Editing a nanobody against a VapC45 PIN-like domain protein

The target is a VapC45 PIN-like domain-containing protein from Alphaproteobacteria: MAKVKAIGQRGSWFADVDGERLPCVHQHWVAGNRYHDPQAIPGEKKWDELIGAIRRGRVILTKDKVSADQRSFKRRGYVAVFAVDDVKVYGNDLTFRLANRISELV

The starting nanobody, numbered sequentially along its chain, is: QVQLVESGGGLVQPGGSLRLSCVASGFTSSFYSVNWFRQAPGKEREFVAGVRSYNGRTYYADSVKGRFTVSRDDAKNTVYLQMNSLKPEDTGVYYCKRVDQLTRTVLWGQGTQVTVSS

Computed backbone of the complex, before any changes:
Amino acid sequence: MAKVKAIGQRGSWFADVDGERLPCVHQHWVAGNRYHDPQAIPGEKKWDELIGAIRRGRVILTKDKVSADQRSFKRRGYVAVFAVDDVKVYGNDLTFRLANRISELV
Amino acid sequence: QVQLVESGGGLVQPGGSLRLSCVASGFTSSFYSVNWFRQAPGKEREFVAGVRSYNGRTYYADSVKGRFTVSRDDAKNTVYLQMNSLKPEDTGVYYCKRVDQLTRTVLWGQGTQVTVSS
């Protein structure tokens, strides 16, 4: 499968794929077909924007590595675009299902 | 095993102050977040305030901004919630939630009761 290019600034919450601006989420929080970030920040404008974009049904998975001092993540690439559904936000948890892999990214 | 214990709850009059502690014991990583939640009777548990270790950035629900402050003492593996100008609507059981960002482990404390009443 040919890979599609993702274009975004380092650490950005969004990137462009084929002219579409899609929300980025860390592969780190994926287990099986389920994404679960247990430390989302409800009520912040940027988080509300991100959640709204995720609810539109497509996300970019990013590849991130733990820094040498084990105190942060560093983005190392873009993995894939996924179709997503069953988006739930409660407390400061964000969870959704990774329904279909749409494309591989570079 | 890491355990979380909250303390510092109690009965206080409107306008008063309390300081809650969330103490982590056992081995802990330096890459974590701690978030305070509260639950009033008959309501869902709601986010109050939190901190991330990475950049020390703190976050607050709109209902507590300007009145509550989160702080840390990493030497004691403790996160504090300073609650000032307390109102009856702040009444509830307060819980701390620690997320280890390396292992994805989530821990909850047992809760501490805060009651704001005349």

All structures and outcomes here are computed from models of the interface, not measured.

The first variant, F31H, is a far poorer predicted binder than the starting design, which remains the template. Phe31, in the binder's CDR1, lies against target residues Gln70, Arg71, Ser72 and Phe73. With histidine there, the nanobody cannot be placed reliably on the target. Histidine keeps a flat ring but is smaller and more polar, so this patch probably favors a hydrophobic ring.

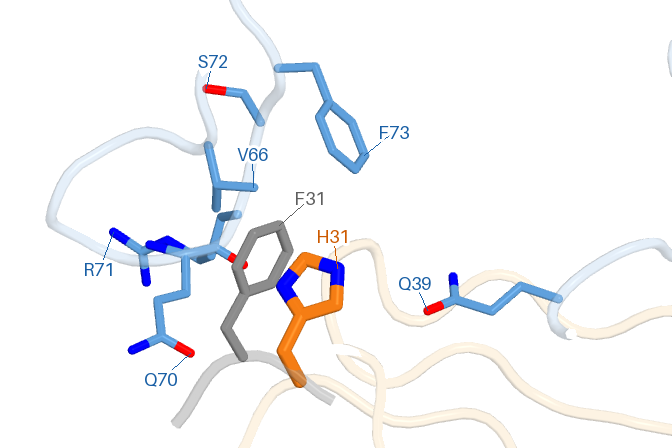
F31H is shown near target Gln70, Arg71, Ser72 and Phe73, with the old side chain in gray, the new one in orange and target residues in blue. Dashes in these pictures mark polar contacts in a single prediction; some don't hold up in repeat predictions, and the text doesn't count them.

Next door in CDR1, S30G outperforms the template in silico. Ser30 rests against target Arg71, whereas Gly30 forms a hydrogen bond to that arginine through its backbone. Glycine can adopt conformations that are difficult for other residues, and it may let the loop turn its main chain toward the target. This variant becomes the template.

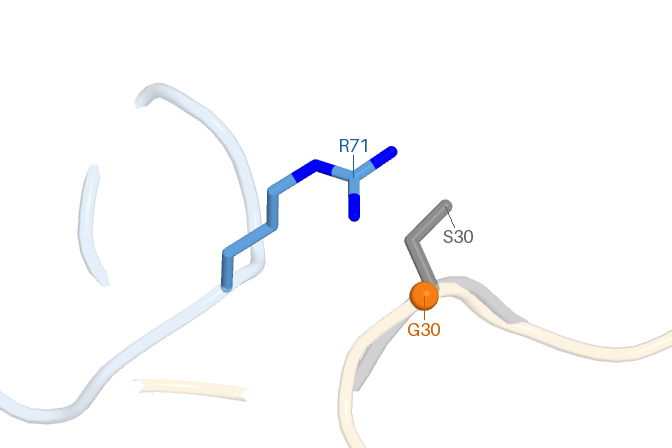
S30G is shown beside target Arg71.

L102W, in CDR3, brings a large predicted loss. The binder's Leu102 makes a hydrophobic contact with target Val66, and the tryptophan variant has no dependable binding mode. The indole may be too bulky for a site that accommodates leucine.

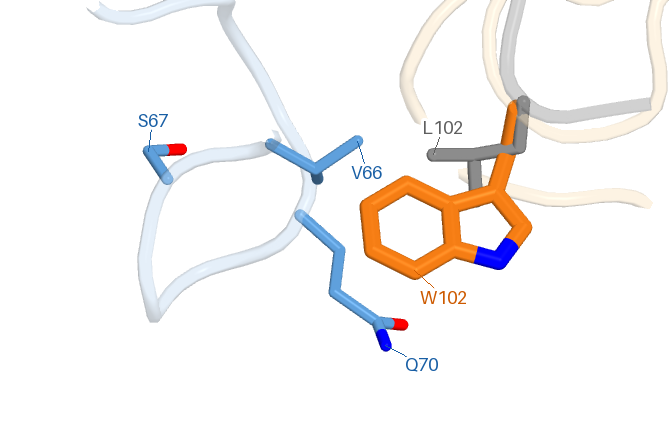
L102W is overlaid on the template's pose, near target Val66, Ser67 and Gln70.

S33R is predicted to be strongly deleterious. Ser33, in CDR1, touches target Gln39 and hydrogen-bonds to it. Arginine stays in contact with the same glutamine but bonds to its backbone instead. Having a hydrogen bond here is apparently not enough: the small serine may suit a close approach to Gln39 that a long, charged side chain disturbs.

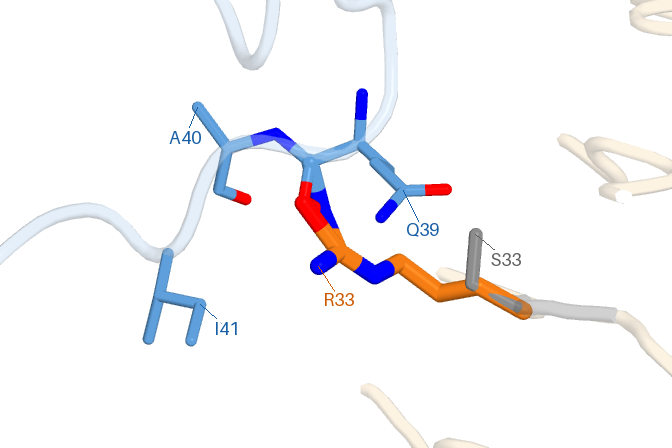
S33R is shown with target Gln39, Ala40 and Ile41.

The charge reversal R52E underperforms the template in silico. Arg52, in CDR2, hydrogen-bonds to the backbone of target Gln39 and lies against both Gln39 and Ile41. Glutamate keeps no consistent contact with the target. It is shorter than arginine and cannot donate a hydrogen bond to a backbone carbonyl, which plausibly accounts for the loss.

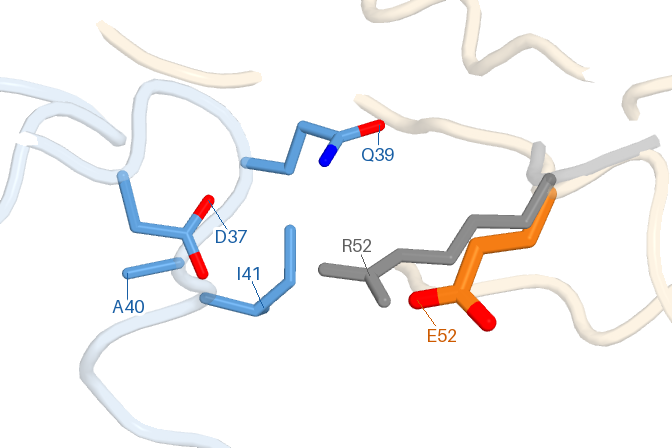
R52E is shown among target Asp37, Gln39, Ala40 and Ile41.

In CDR3, V99Y is predicted to be severely damaging. Val99 sits against target Pro38 and Gln39, and with tyrosine in its place the model yields no convincing complex. Other binder side chains gather around this same stretch of target loop, so there may be room for a compact valine but not for a phenol ring.

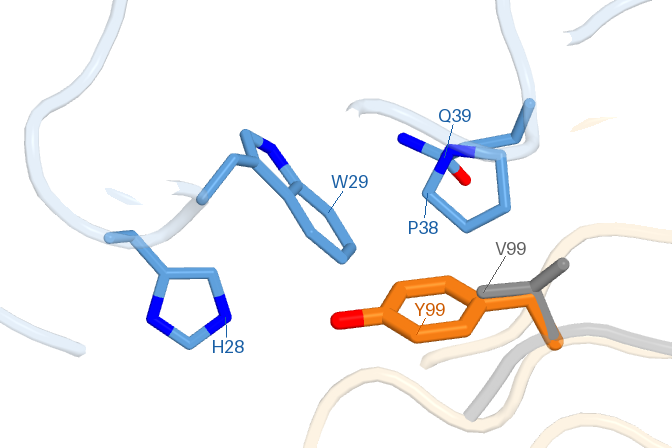
V99Y is overlaid on the template's pose, with target His28, Trp29, Pro38 and Gln39.

L102D makes a much poorer predicted binder. Where the binder's leucine meets target Val66, the aspartate variant has no well-defined position on the target. Excess bulk is an unlikely explanation this time. More probably, a carboxylate gives up the hydrophobic contact and is costly to strip of water beside a valine.

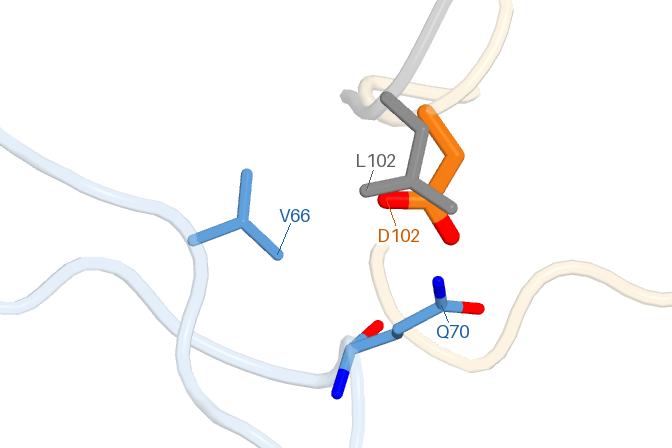
L102D is overlaid on the template's pose, beside target Val66 and Gln70.

With R104Y, the predicted loss is large. Arg104, in CDR3, hydrogen-bonds to the backbone of target His28 and lies along His28 and Trp29. The tyrosine variant cannot be placed with confidence. An aromatic ring might seem a natural partner for those target rings, but it probably cannot reproduce the way a flexible arginine lies against them while reaching the main chain.

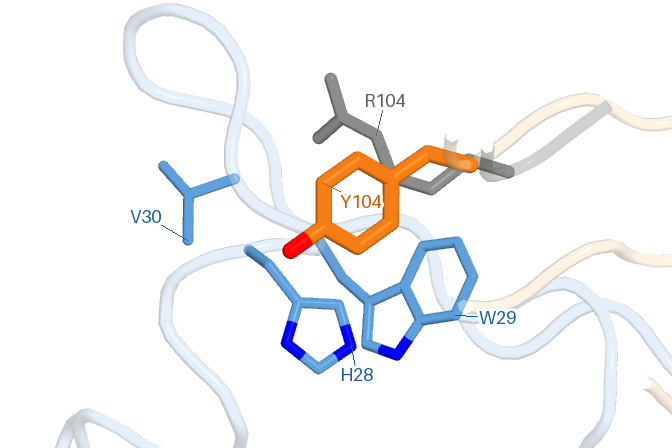
R104Y is shown next to target His28, Trp29 and Val30.

L102F underperforms in silico by a wide margin. The binder's Phe102 touches target Val66 just as leucine does, so the contacts alone do not explain the result. Taken with the tryptophan and aspartate variants, it suggests that the size and branched shape of leucine matter as well as its hydrophobicity.

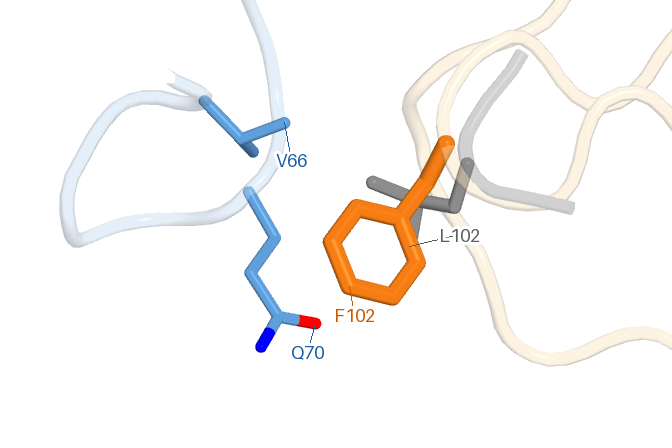
L102F is shown with target Val66 and Gln70.

Back in CDR1, S33L is predicted to be highly deleterious. The edit removes the hydroxyl of Ser33, the residue that hydrogen-bonds to target Gln39, and no reliable complex emerges. Leucine and arginine differ greatly in chemistry, yet both are larger than serine and both fare badly here. That points to a preference for a small polar side chain.

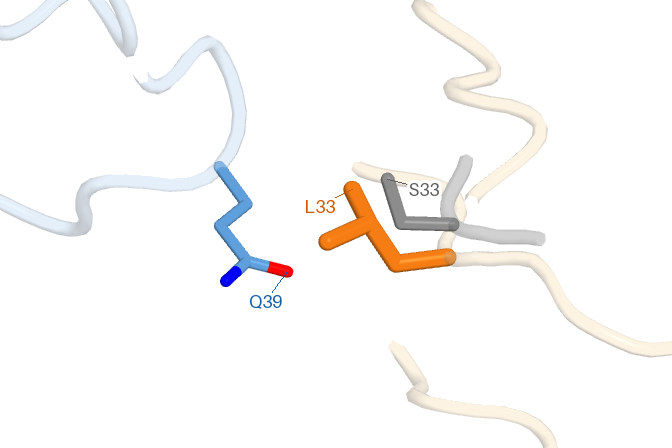
S33L is shown beside target Gln39.

R104P is a far poorer predicted binder than the template. Proline has neither the reach nor the hydrogen-bond donors with which the binder's Arg104 engages target His28 and Trp29, and the variant's placement is uncertain. Proline also restricts the backbone, so a change in the shape of CDR3 could add to the cost of losing arginine.

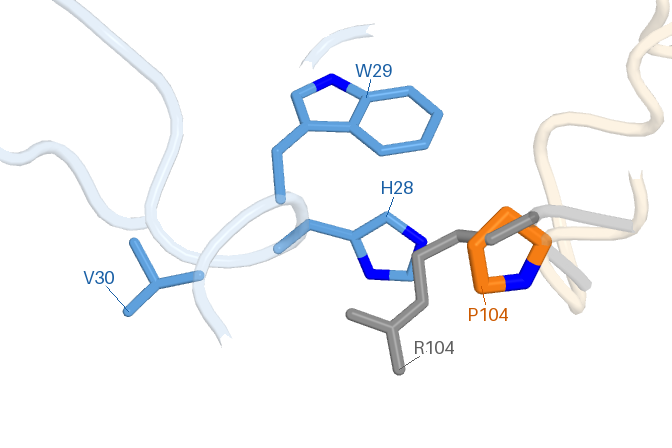
R104P is shown near target His28, Trp29 and Val30.

R52Q gives a predicted loss. The binder's Gln52 only grazes target Gln39, without arginine's hydrogen bond to that backbone or its contact with target Ile41. Nearby, the salt bridge between binder Arg57 and target Glu44 also disappears. Since neutral glutamine falls short as glutamate does, the likely problem in both is the missing reach and guanidinium group of arginine, more than an added negative charge.

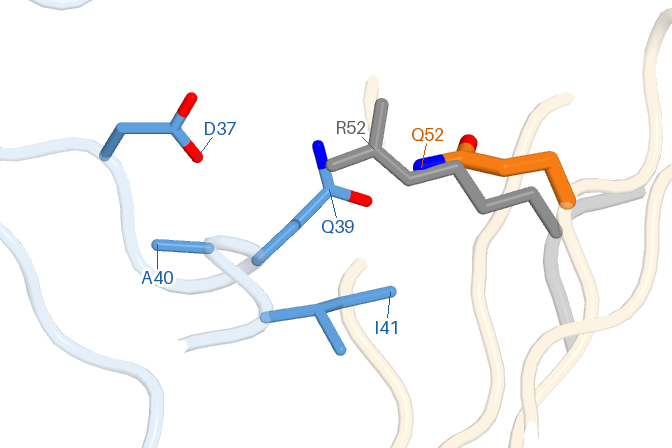
R52Q is shown with target Asp37, Gln39, Ala40 and Ile41.

At the same position, R52V is predicted to be very damaging. In place of a complex with Arg52 reaching target Gln39 and Ile41, there is no trustworthy arrangement of the two proteins. Valine is short, nonpolar and branched close to the backbone. It departs further from arginine in shape than glutamate or glutamine does, which may be why it costs more.

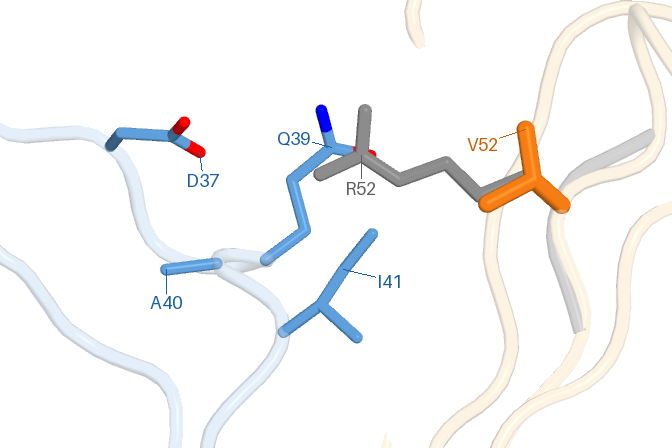
R52V is overlaid on the template's pose, among target Asp37, Gln39, Ala40 and Ile41.

Y54S, also in CDR2, is predicted to be beneficial. Tyr54 contacts target Ser72, and the much smaller Ser54 keeps that contact, while binder Arg57 loses its salt bridge to target Glu44. These contacts do not explain the gain, though they suggest that neither the ring nor the salt bridge is essential. The template now carries S30G+Y54S.

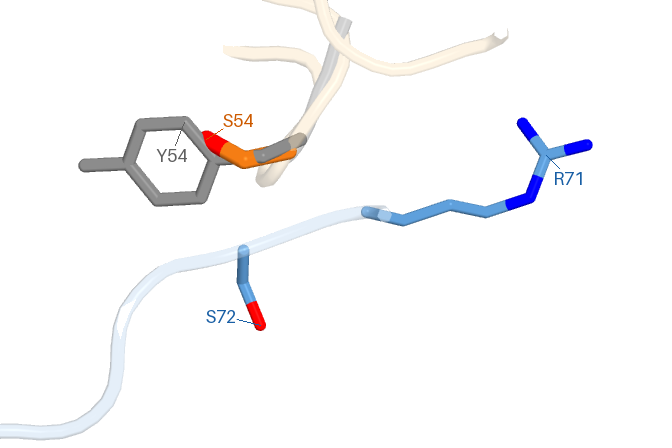
Y54S is shown beside target Arg71 and Ser72.

Against this new template, Q101F underperforms in silico. Gln101, in CDR3, touches target Gln39 and hydrogen-bonds through its own backbone to target His28. Phenylalanine keeps both interactions and adds contact with target Trp29 and Phe73. The bonding around target Gln39 shifts, however: binder Arg52 gains a hydrogen bond to it, and binder Ser33 loses its own. That rearrangement may outweigh the added aromatic contact, which would fit the sensitivity of position 33.

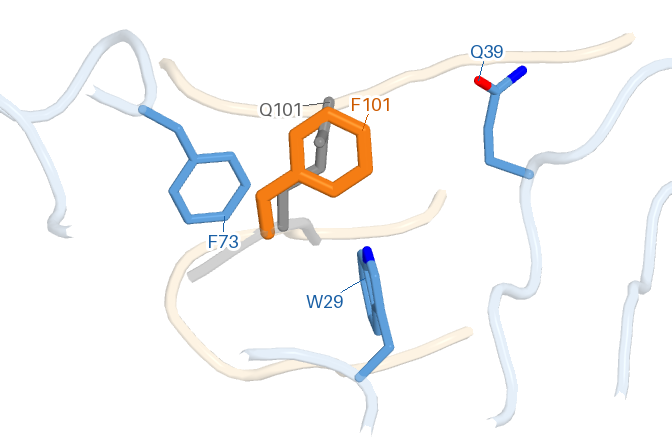
Q101F is shown with target Trp29, Gln39 and Phe73.

F31Y produces a large predicted loss. The binder's Tyr31 still meets target Arg71, Ser72 and Phe73, but gives up phenylalanine's contact with Gln70. The backbone hydrogen bond from binder Gly30 to target Arg71 goes too, as does the contact between binder Ser54 and target Ser72. The added hydroxyl seems to shift how this whole target segment sits against CDR1 and CDR2. As with histidine, a more polar ring is a poor substitute.

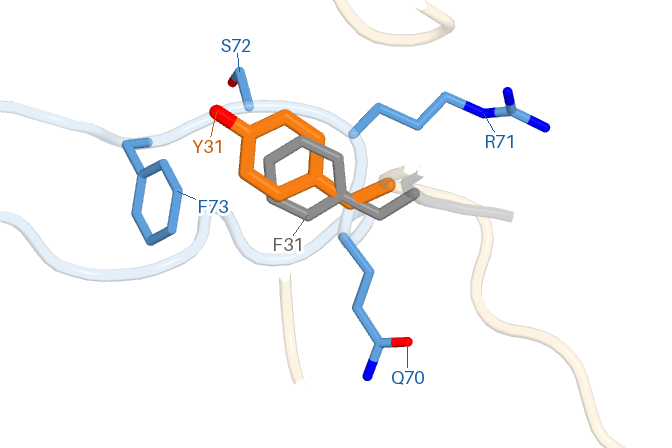
F31Y is shown near target Gln70, Arg71, Ser72 and Phe73.

K97H is predicted to be strongly deleterious. Lys97, at the base of CDR3, lies against target Pro38 and hydrogen-bonds to its backbone, while also forming a hydrogen bond to target Asn92 and a salt bridge with target Asp93. The histidine variant has no reliable binding mode. Being shorter and mostly uncharged at neutral pH, histidine probably cannot link these separate segments of the target.

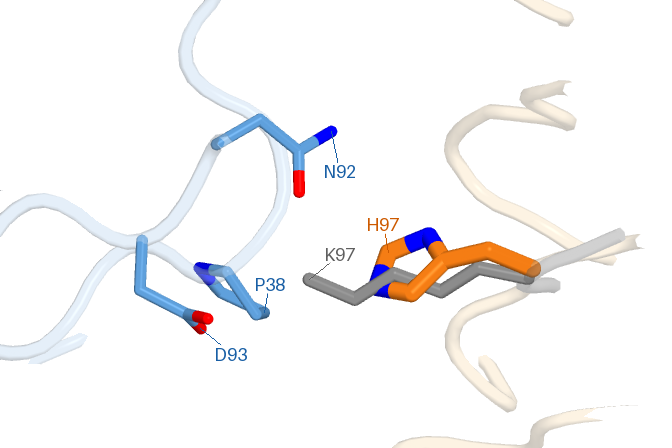
K97H is overlaid on the template's pose, with target Pro38, Asn92 and Asp93.

The best design overall is S30G+Y54S, a better predicted binder than the starting nanobody, with a confidently modelled interface: QVQLVESGGGLVQPGGSLRLSCVASGFTSGFYSVNWFRQAPGKEREFVAGVRSSNGRTYYADSVKGRFTVSRDDAKNTVYLQMNSLKPEDTGVYYCKRVDQLTRTVLWGQGTQVTVSS

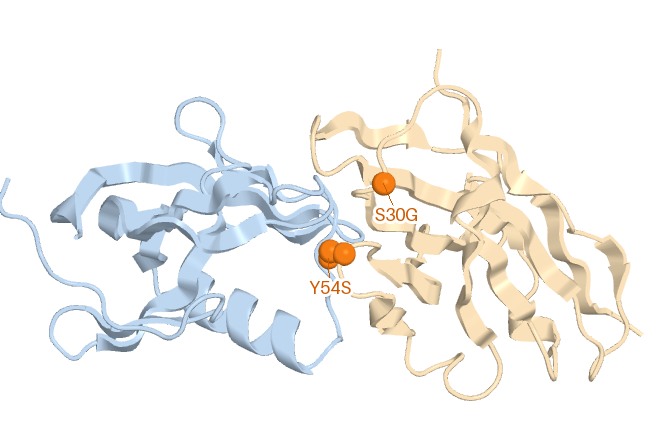
The whole final complex is shown with the target in pale blue, the binder in pale orange and the S30G+Y54S positions as orange spheres.

The predictions favor a binder that closely surrounds target Pro38 and Gln39. On the binder, that means a small polar serine at 33, a long arginine at 52 to reach the target backbone, a compact valine at 99, and a positively charged lysine at 97 to connect target Pro38 with Asn92 and Asp93. Around this center, they favor phenylalanine at binder position 31 against target Gln70 through Phe73, leucine at 102 against target Val66, and arginine at 104 along target His28 and Trp29. Glutamine is preferred to phenylalanine at 101. Binder Phe37, Phe47, Tyr59 and Val106 also touch the target in the final model, and binder Arg57 sits near the like charge of target Lys46, but none of these positions is tested.

The predicted gains come from smaller residues facing target Arg71 and Ser72, namely glycine at binder position 30 and serine at 54. The predictions argue against extra bulk at binder positions 33, 99 and 102, polar rings at 31, a negative charge at 102, and the tested replacements for the long basic side chains at 52, 97 and 104. In these models, side chains that fit closely and preserve the hydrogen bonds to the target generally do better than ones that simply offer more surface.